The target is terpredoxin, from Pseudomonas: MPRVVFIDEQSGEYAVDAQDGQSLMEVATQNGVPGIVAECGGSCVCATCRIEIEDAWVEIVGEANPDENDLLQSTGEPMTAGTRLSCQVFIDPSMDGLIVRVPLPA

The starting binder is a nanobody: QVQLVESGGGLVQAGGSLRLSCAASGRTESLYPMGWFRQAPGKEREFVAVVTTKKGVTDYAHSVKGRFTISRDNAKNTVYLQMNSLKPEDTAVYYCAVRDWYRGGRSWDYWGQGTQVTVSS

The site on the target runs from W57 through acidic E59 and hydrophobic I60 into the stretch from G62 to P66, and also takes in F90, D92, P93 and S94. The nanobody meets it mainly with CDR2 and CDR3, and is numbered sequentially along its chain rather than by an antibody scheme. Every structure and outcome here comes from computation, and none from measurement. Each variant is made from the template, the best design so far, and compared with it. All mutations are in the binder.

What does W101->F do in CDR3, where the tryptophan lies against target A64, N65 and P66 and hydrogen-bonds to the backbone of E63?

The variant scores far below the template, and its placement on the target is uncertain. Phenylalanine is smaller and cannot donate that hydrogen bond, which may matter in this particular template.

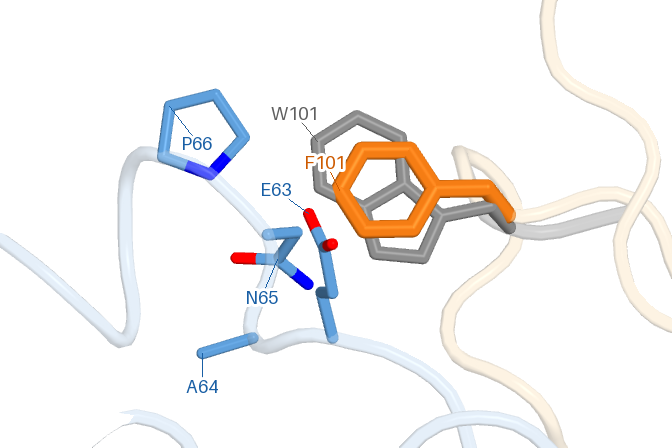
W101->F beside target E63 to P66, with the old side chain gray, the new one orange and target residues blue. Here and below, any dashes link polar atoms that lie close in one sampled model; the text counts only contacts that most of the models share.

Binder R99 forms a salt bridge with target D92. How does R99->Y fare?

It is predicted to destabilize the complex severely. No reliable pose emerges, but a neutral ring cannot form a salt bridge, so the lost positive charge is a likely cause.

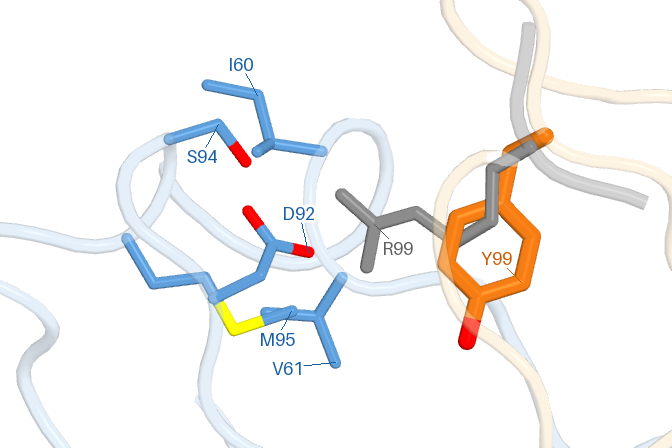
R99->Y, laid onto the template's pose, near target I60, V61 and D92.

What follows from combining R103->T, G105->H and R106->Y in CDR3? In the template, R103 grazes target N65, G105 grazes target F90, and R106 rests against that same ring.

Predicted affinity falls. The new contacts cannot be modelled with confidence, and the effect cannot be assigned to any one mutation.

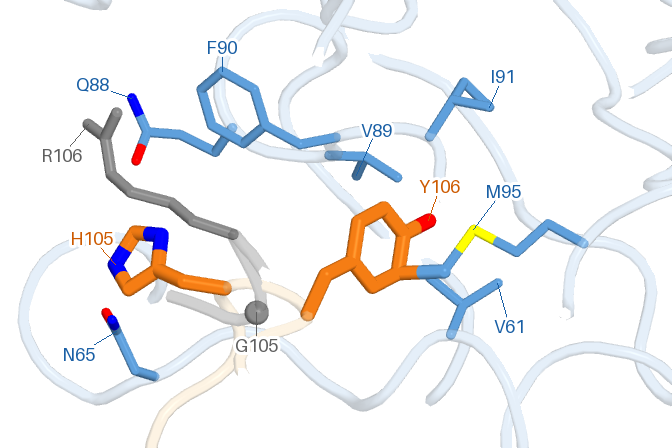
R106->Y and G105->H near target N65, Q88 and F90.

What about R106->L alone, replacing the arginine that rests on target F90?

This is predicted to diminish binding sharply, and it leaves no dependable pose. Hydrophobicity alone seems insufficient here. Arginine offers a longer reach and a flat, charged end that can lie against an aromatic ring.

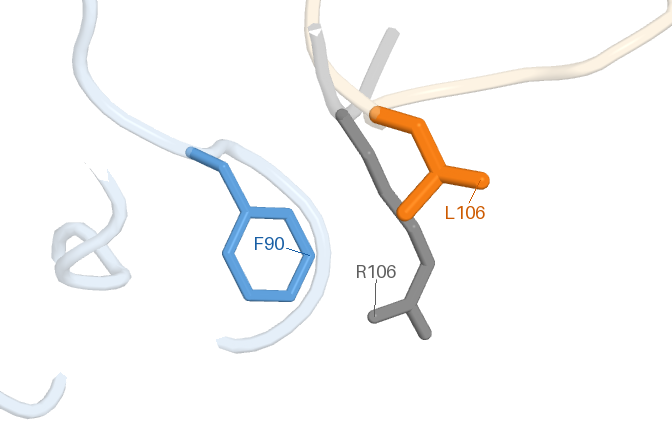
R106->L beside target F90.

Binder D59, in CDR2, only brushes target W57, I60, S94 and D96. What is the effect of D59->K?

The variant scores above the template and takes its place. K59 lies against target W57. Elsewhere, binder K54 gains contact with target E59 and binder W101 with target E63, while binder W108 loosens from target S94. A long, flexible chain probably suits the tryptophan surface, and removing a negative charge near target D96 may also help.

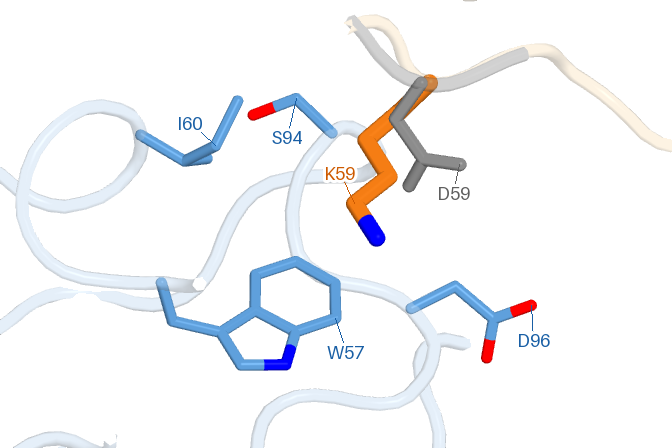
D59->K among target W57, I60, S94 and D96.

What happens when Y102->F removes the hydroxyl from a CDR3 residue that lightly touches target P66?

Predicted affinity is essentially unchanged, and the template stays. F102 has no consistent partner, while binder P33 and K59 gain contact with target I60 and binder T53 gains a backbone hydrogen bond to target E59. The hydroxyl appears dispensable here.

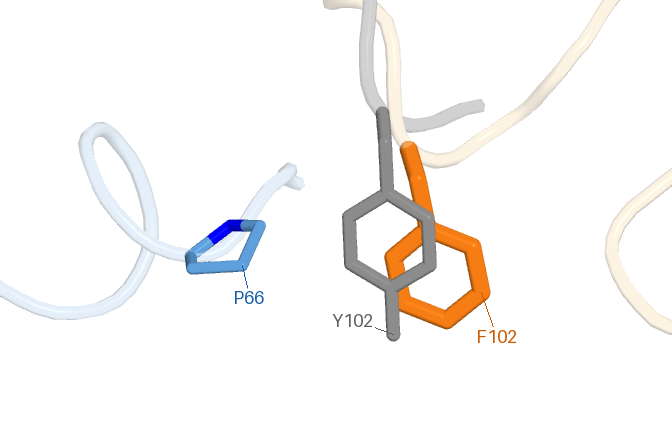
Y102->F beside target P66.

How do K59->D, R99->K and W108->Y fare together? Binder K59 leans on target W57, R99 bonds to target D92 and the I60 backbone, and W108 skims target D92 and S94.

The combination scores far below the template, with no trustworthy pose. Undoing the favorable mutation at position 59 plausibly contributes, but its share cannot be separated from the others.

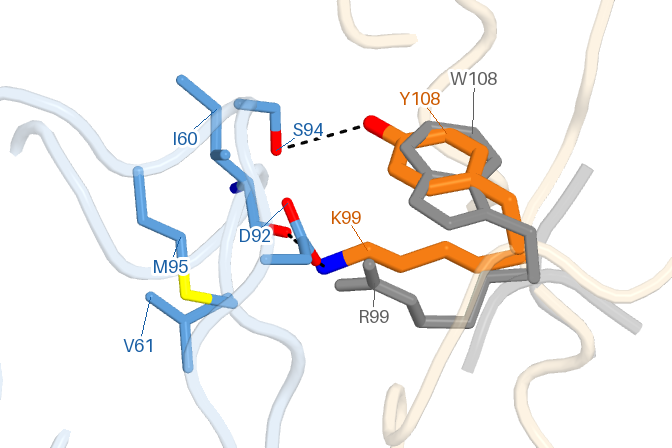
R99->K and W108->Y near target I60, D92 and S94.

In CDR1, Y32 makes only glancing contact with target E59. What does Y32->W change?

The variant scores about level with the template and is not carried forward. The larger ring reaches target G62, but that contact brings no evident benefit.

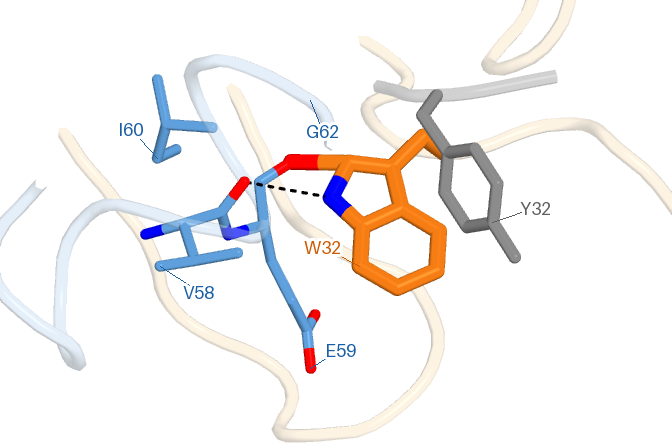
Y32->W near target E59, I60 and G62.

What comes of T53->H, K55->R and R99->K? Binder T53 brushes target E59, while K55 lies against it and makes a backbone hydrogen bond to it. Binder R99 bonds to target D92 and the I60 backbone.

Together they are predicted to stabilize the complex, and all three enter the template. R55 keeps the old contacts, adds salt bridges to target D55 and E59, and hydrogen-bonds to the D55 backbone. H53 stays peripheral, and K99 keeps the salt bridge without the backbone bond. Binder K59 gains contact with target I60, while K54 and W101 lose their packing against target E59 and E63, respectively. Arginine's pairing with the acidic patch is a plausible explanation, although this variant does not isolate it.

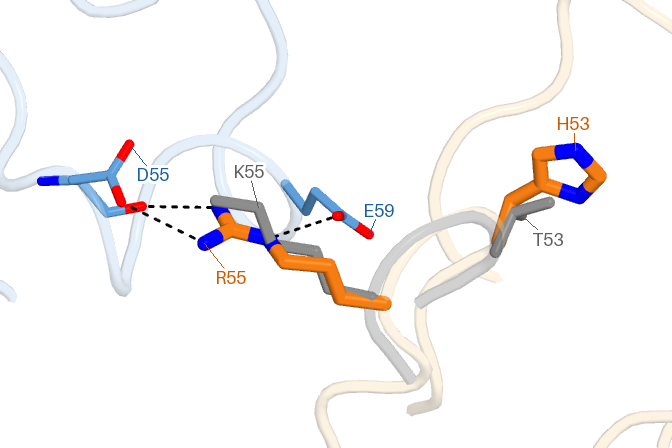
K55->R and T53->H beside target D55 and E59.

Binder P33, in CDR1, sits against target I60. How does P33->V compare?

Predicted affinity rises, and this variant becomes the template. V33 still meets I60, binder Y32 gains a hydrogen bond to the target V61 backbone, and binder K54 trades its backbone bond to target E59 for packing. Binder R55 loses its links to target D55. Valine may preserve the hydrophobic contact while freeing the backbone from proline's constraint.

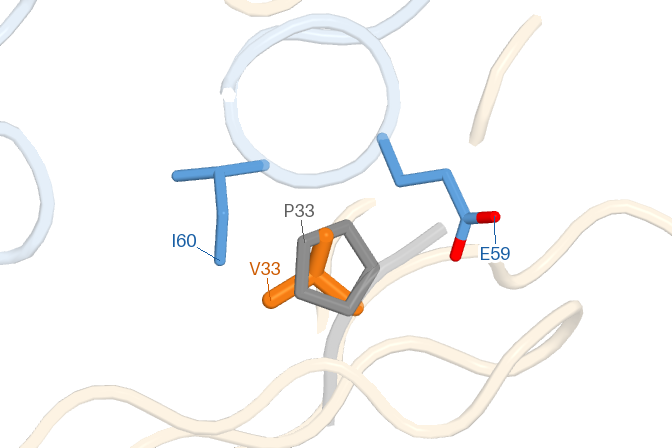
P33->V beside target E59 and I60.

What does W101->F do in this template, where the tryptophan covers target A64, N65 and P66 and hydrogen-bonds to the backbones of E63 and A64?

This time predicted affinity holds steady, and the template keeps W101. F101 lies along target E63 to P66 without either hydrogen bond. The mutations adopted since the earlier attempt may anchor the binder well enough for aromatic packing to suffice. A mutation's effect can thus depend on the rest of the sequence.

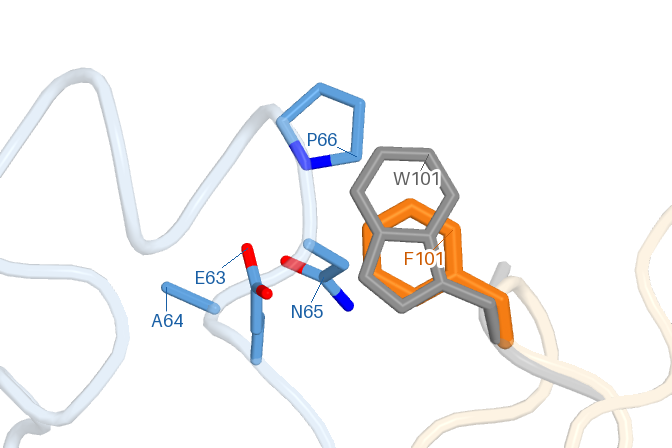
W101->F against target E63, A64, N65 and P66.

What is the result of V33->G, R55->K and W108->Y? Binder V33 contacts target I60, R55 has a salt bridge among its links to target E59, and W108 rests on target D92.

The set is predicted to diminish binding. G33 has no steady partner, K55 keeps its other E59 contacts but lacks the salt bridge, and Y108 still meets D92. Binder Y32, F37 and V57 gain contact with target V61, P93 and E59, respectively, while V50 and Y102 lose their packing against target S94 and P66. The losses at positions 33 and 55 could each contribute.

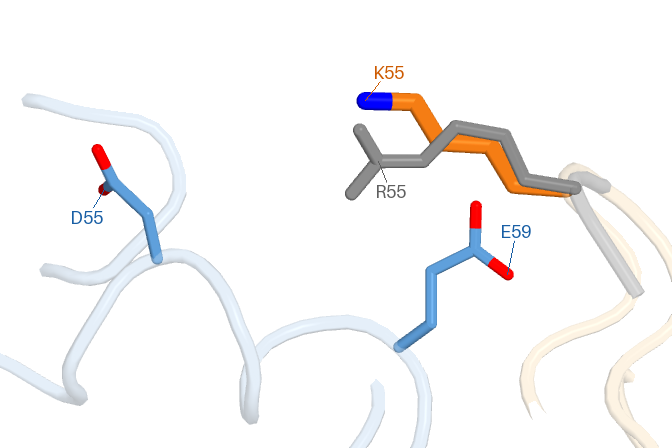
R55->K beside target D55 and E59.

Suppose R106->G removes the side chain that lies on target F90. What then?

The variant scores below the template. G106 only skims target F90 and D92, which supports the idea that arginine's contact with the ring is useful.

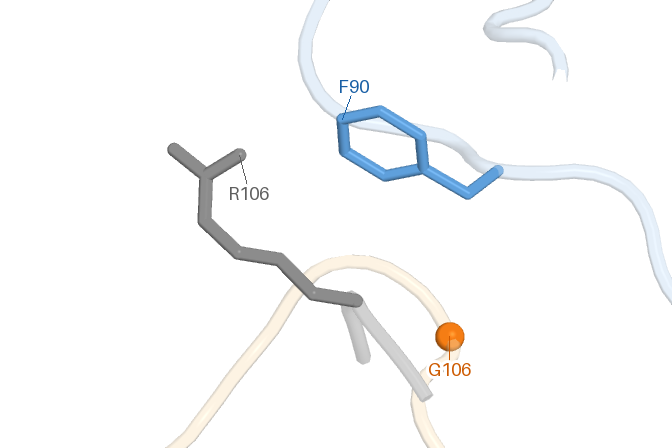
R106->G near target F90, with the old binder laid onto the new pose.

Binder T52, in CDR2, hydrogen-bonds to target E59 and nestles against E59 and I60. How does T52->K fare?

Predicted affinity falls steeply, and the binder cannot be placed reliably. Although lysine complements the charge of E59, it is probably too long for a space that threonine fills closely.

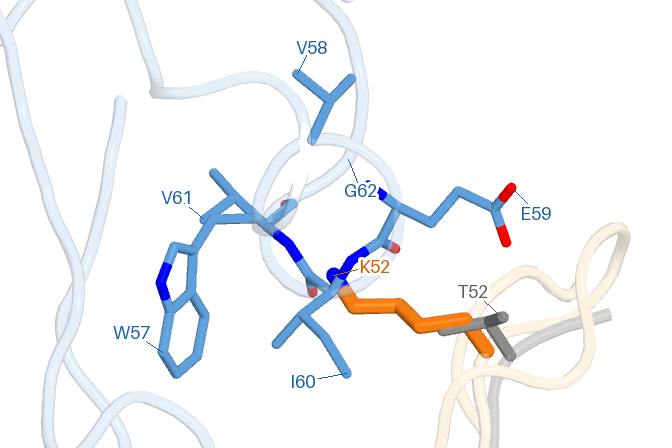
T52->K, laid onto the template's pose, near target E59 and I60.

What does K59->L do where the binder's lysine lies across target W57 and I60?

It is predicted to destabilize the complex greatly. L59 touches the same residues, so the contacts do not explain the result. Its shorter, branched shape may fit the surface less well.

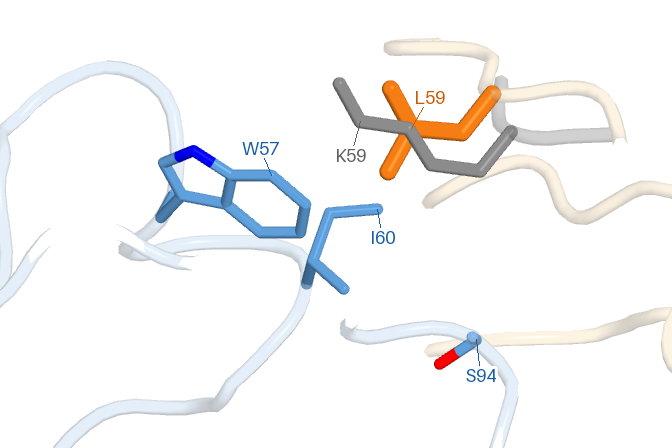
K59->L beside target W57, I60 and S94.

How do Y102->F, R106->K and W108->I work out together? Binder Y102 meets target P66 and makes a backbone hydrogen bond to N65, R106 rests on target F90, and W108 on target D92.

This variant scores far below the template. K106 still reaches F90, but F102 and I108 have no lasting contacts, and binder W101 loses its bond to the target A64 backbone. Binder K54 regains its backbone bond to target E59, and R55 its salt bridge to target D55. A general loosening of CDR3 seems to outweigh those gains, with no single mutation clearly responsible.

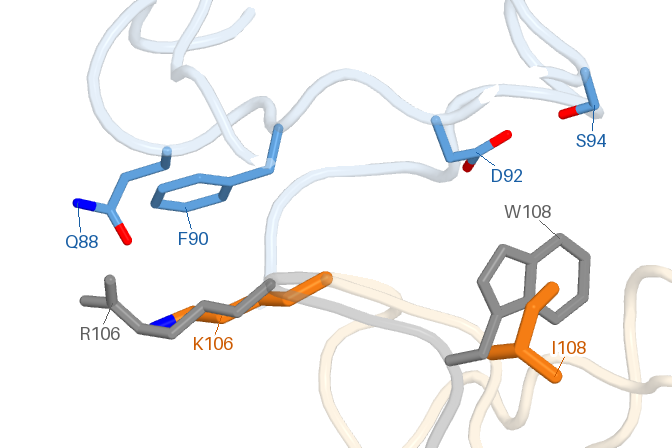
R106->K and W108->I near target F90, D92 and S94.

Binder K54 lies against target E59. What follows from K54->H?

Predicted binding hardly moves, so K54 remains. H54 keeps the contact and adds a hydrogen bond to E59, which may simply compensate for the lost positive charge.

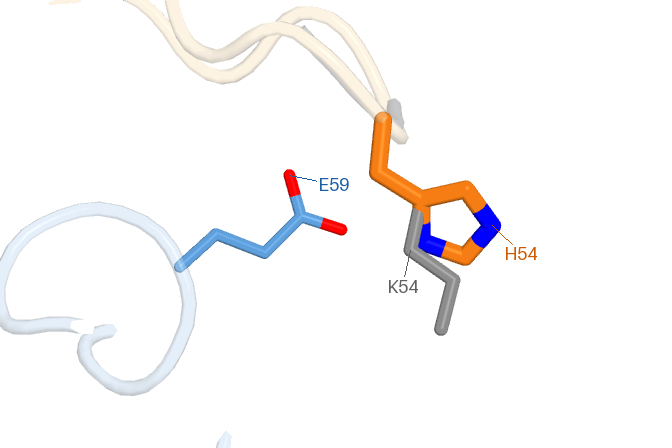
K54->H beside target E59.

What happens with T52->Y, W101->Y and Y102->F? Binder T52 engages target E59 and I60, W101 spans target E63 to P66, and Y102 meets target N65 and P66.

They are predicted to diminish binding drastically, and no pose is convincing. Crowding at position 52 is a reasonable suspect given the lysine result, but the CDR3 mutations may also contribute.

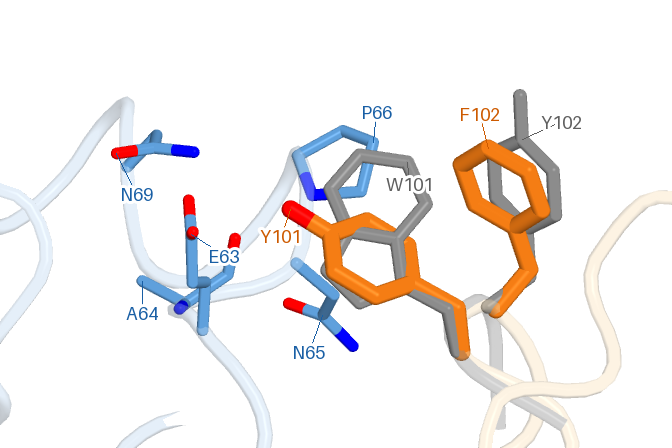
W101->Y and Y102->F, laid onto the template's pose, near target E63 to P66.

How does K59->M compare, replacing the lysine that contacts target W57 and I60?

It scores on a par with the template, which is retained. M59 touches both residues. Since neutral methionine matches lysine while leucine and aspartate fall short, a long, unbranched chain seems to matter more than positive charge.

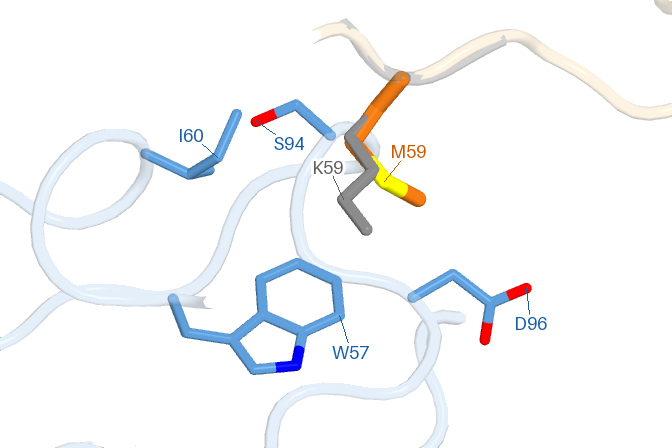
K59->M among target W57, I60, S94 and D96.

The best design overall carries P33->V, T53->H, K55->R, D59->K and R99->K. It scores far above the starting nanobody and has a confidently predicted interface. Its sequence is: QVQLVESGGGLVQAGGSLRLSCAASGRTESLYVMGWFRQAPGKEREFVAVVTHKRGVTKYAHSVKGRFTISRDNAKNTVYLQMNSLKPEDTAVYYCAVKDWYRGGRSWDYWGQGTQVTVSS

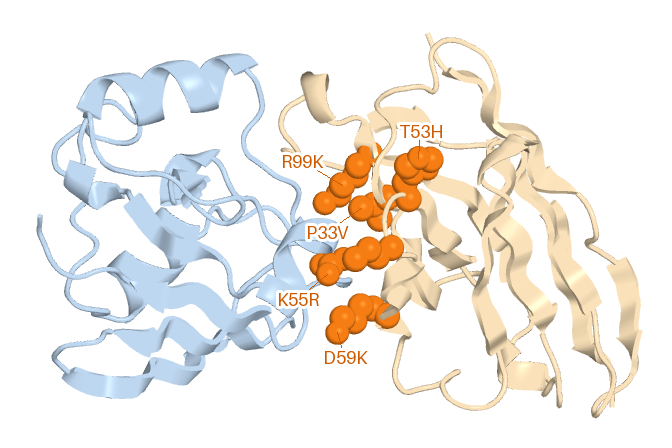
The final complex, with the target pale blue, the binder pale orange and side chains that differ from the start as orange spheres.

Against terpredoxin, the predictions favor a binder that surrounds target E59 and I60 with well-fitted side chains. That means a small hydrogen-bonding threonine at binder position 52, valine at 33, and a long, unbranched lysine or methionine at 59 to reach target W57 as well. Positive residues suit the acidic partners, with arginine at 55 facing target E59 and lysine or arginine at 99 facing target D92, although R55 and K99 are supported only as part of a set.

In CDR3, the predictions favor an aromatic ring at 101 along target E63 to P66, with tryptophan the safer choice across templates, and arginine at 106 against target F90. Binder W108 on target D92 is worth keeping, though it is never changed alone. Positions 32, 54 and 102 tolerate the single substitutions tried. The changes to avoid are long or bulky residues at 52, aspartate or leucine at 59, tyrosine in place of the charge at 99, and leucine or glycine at 106.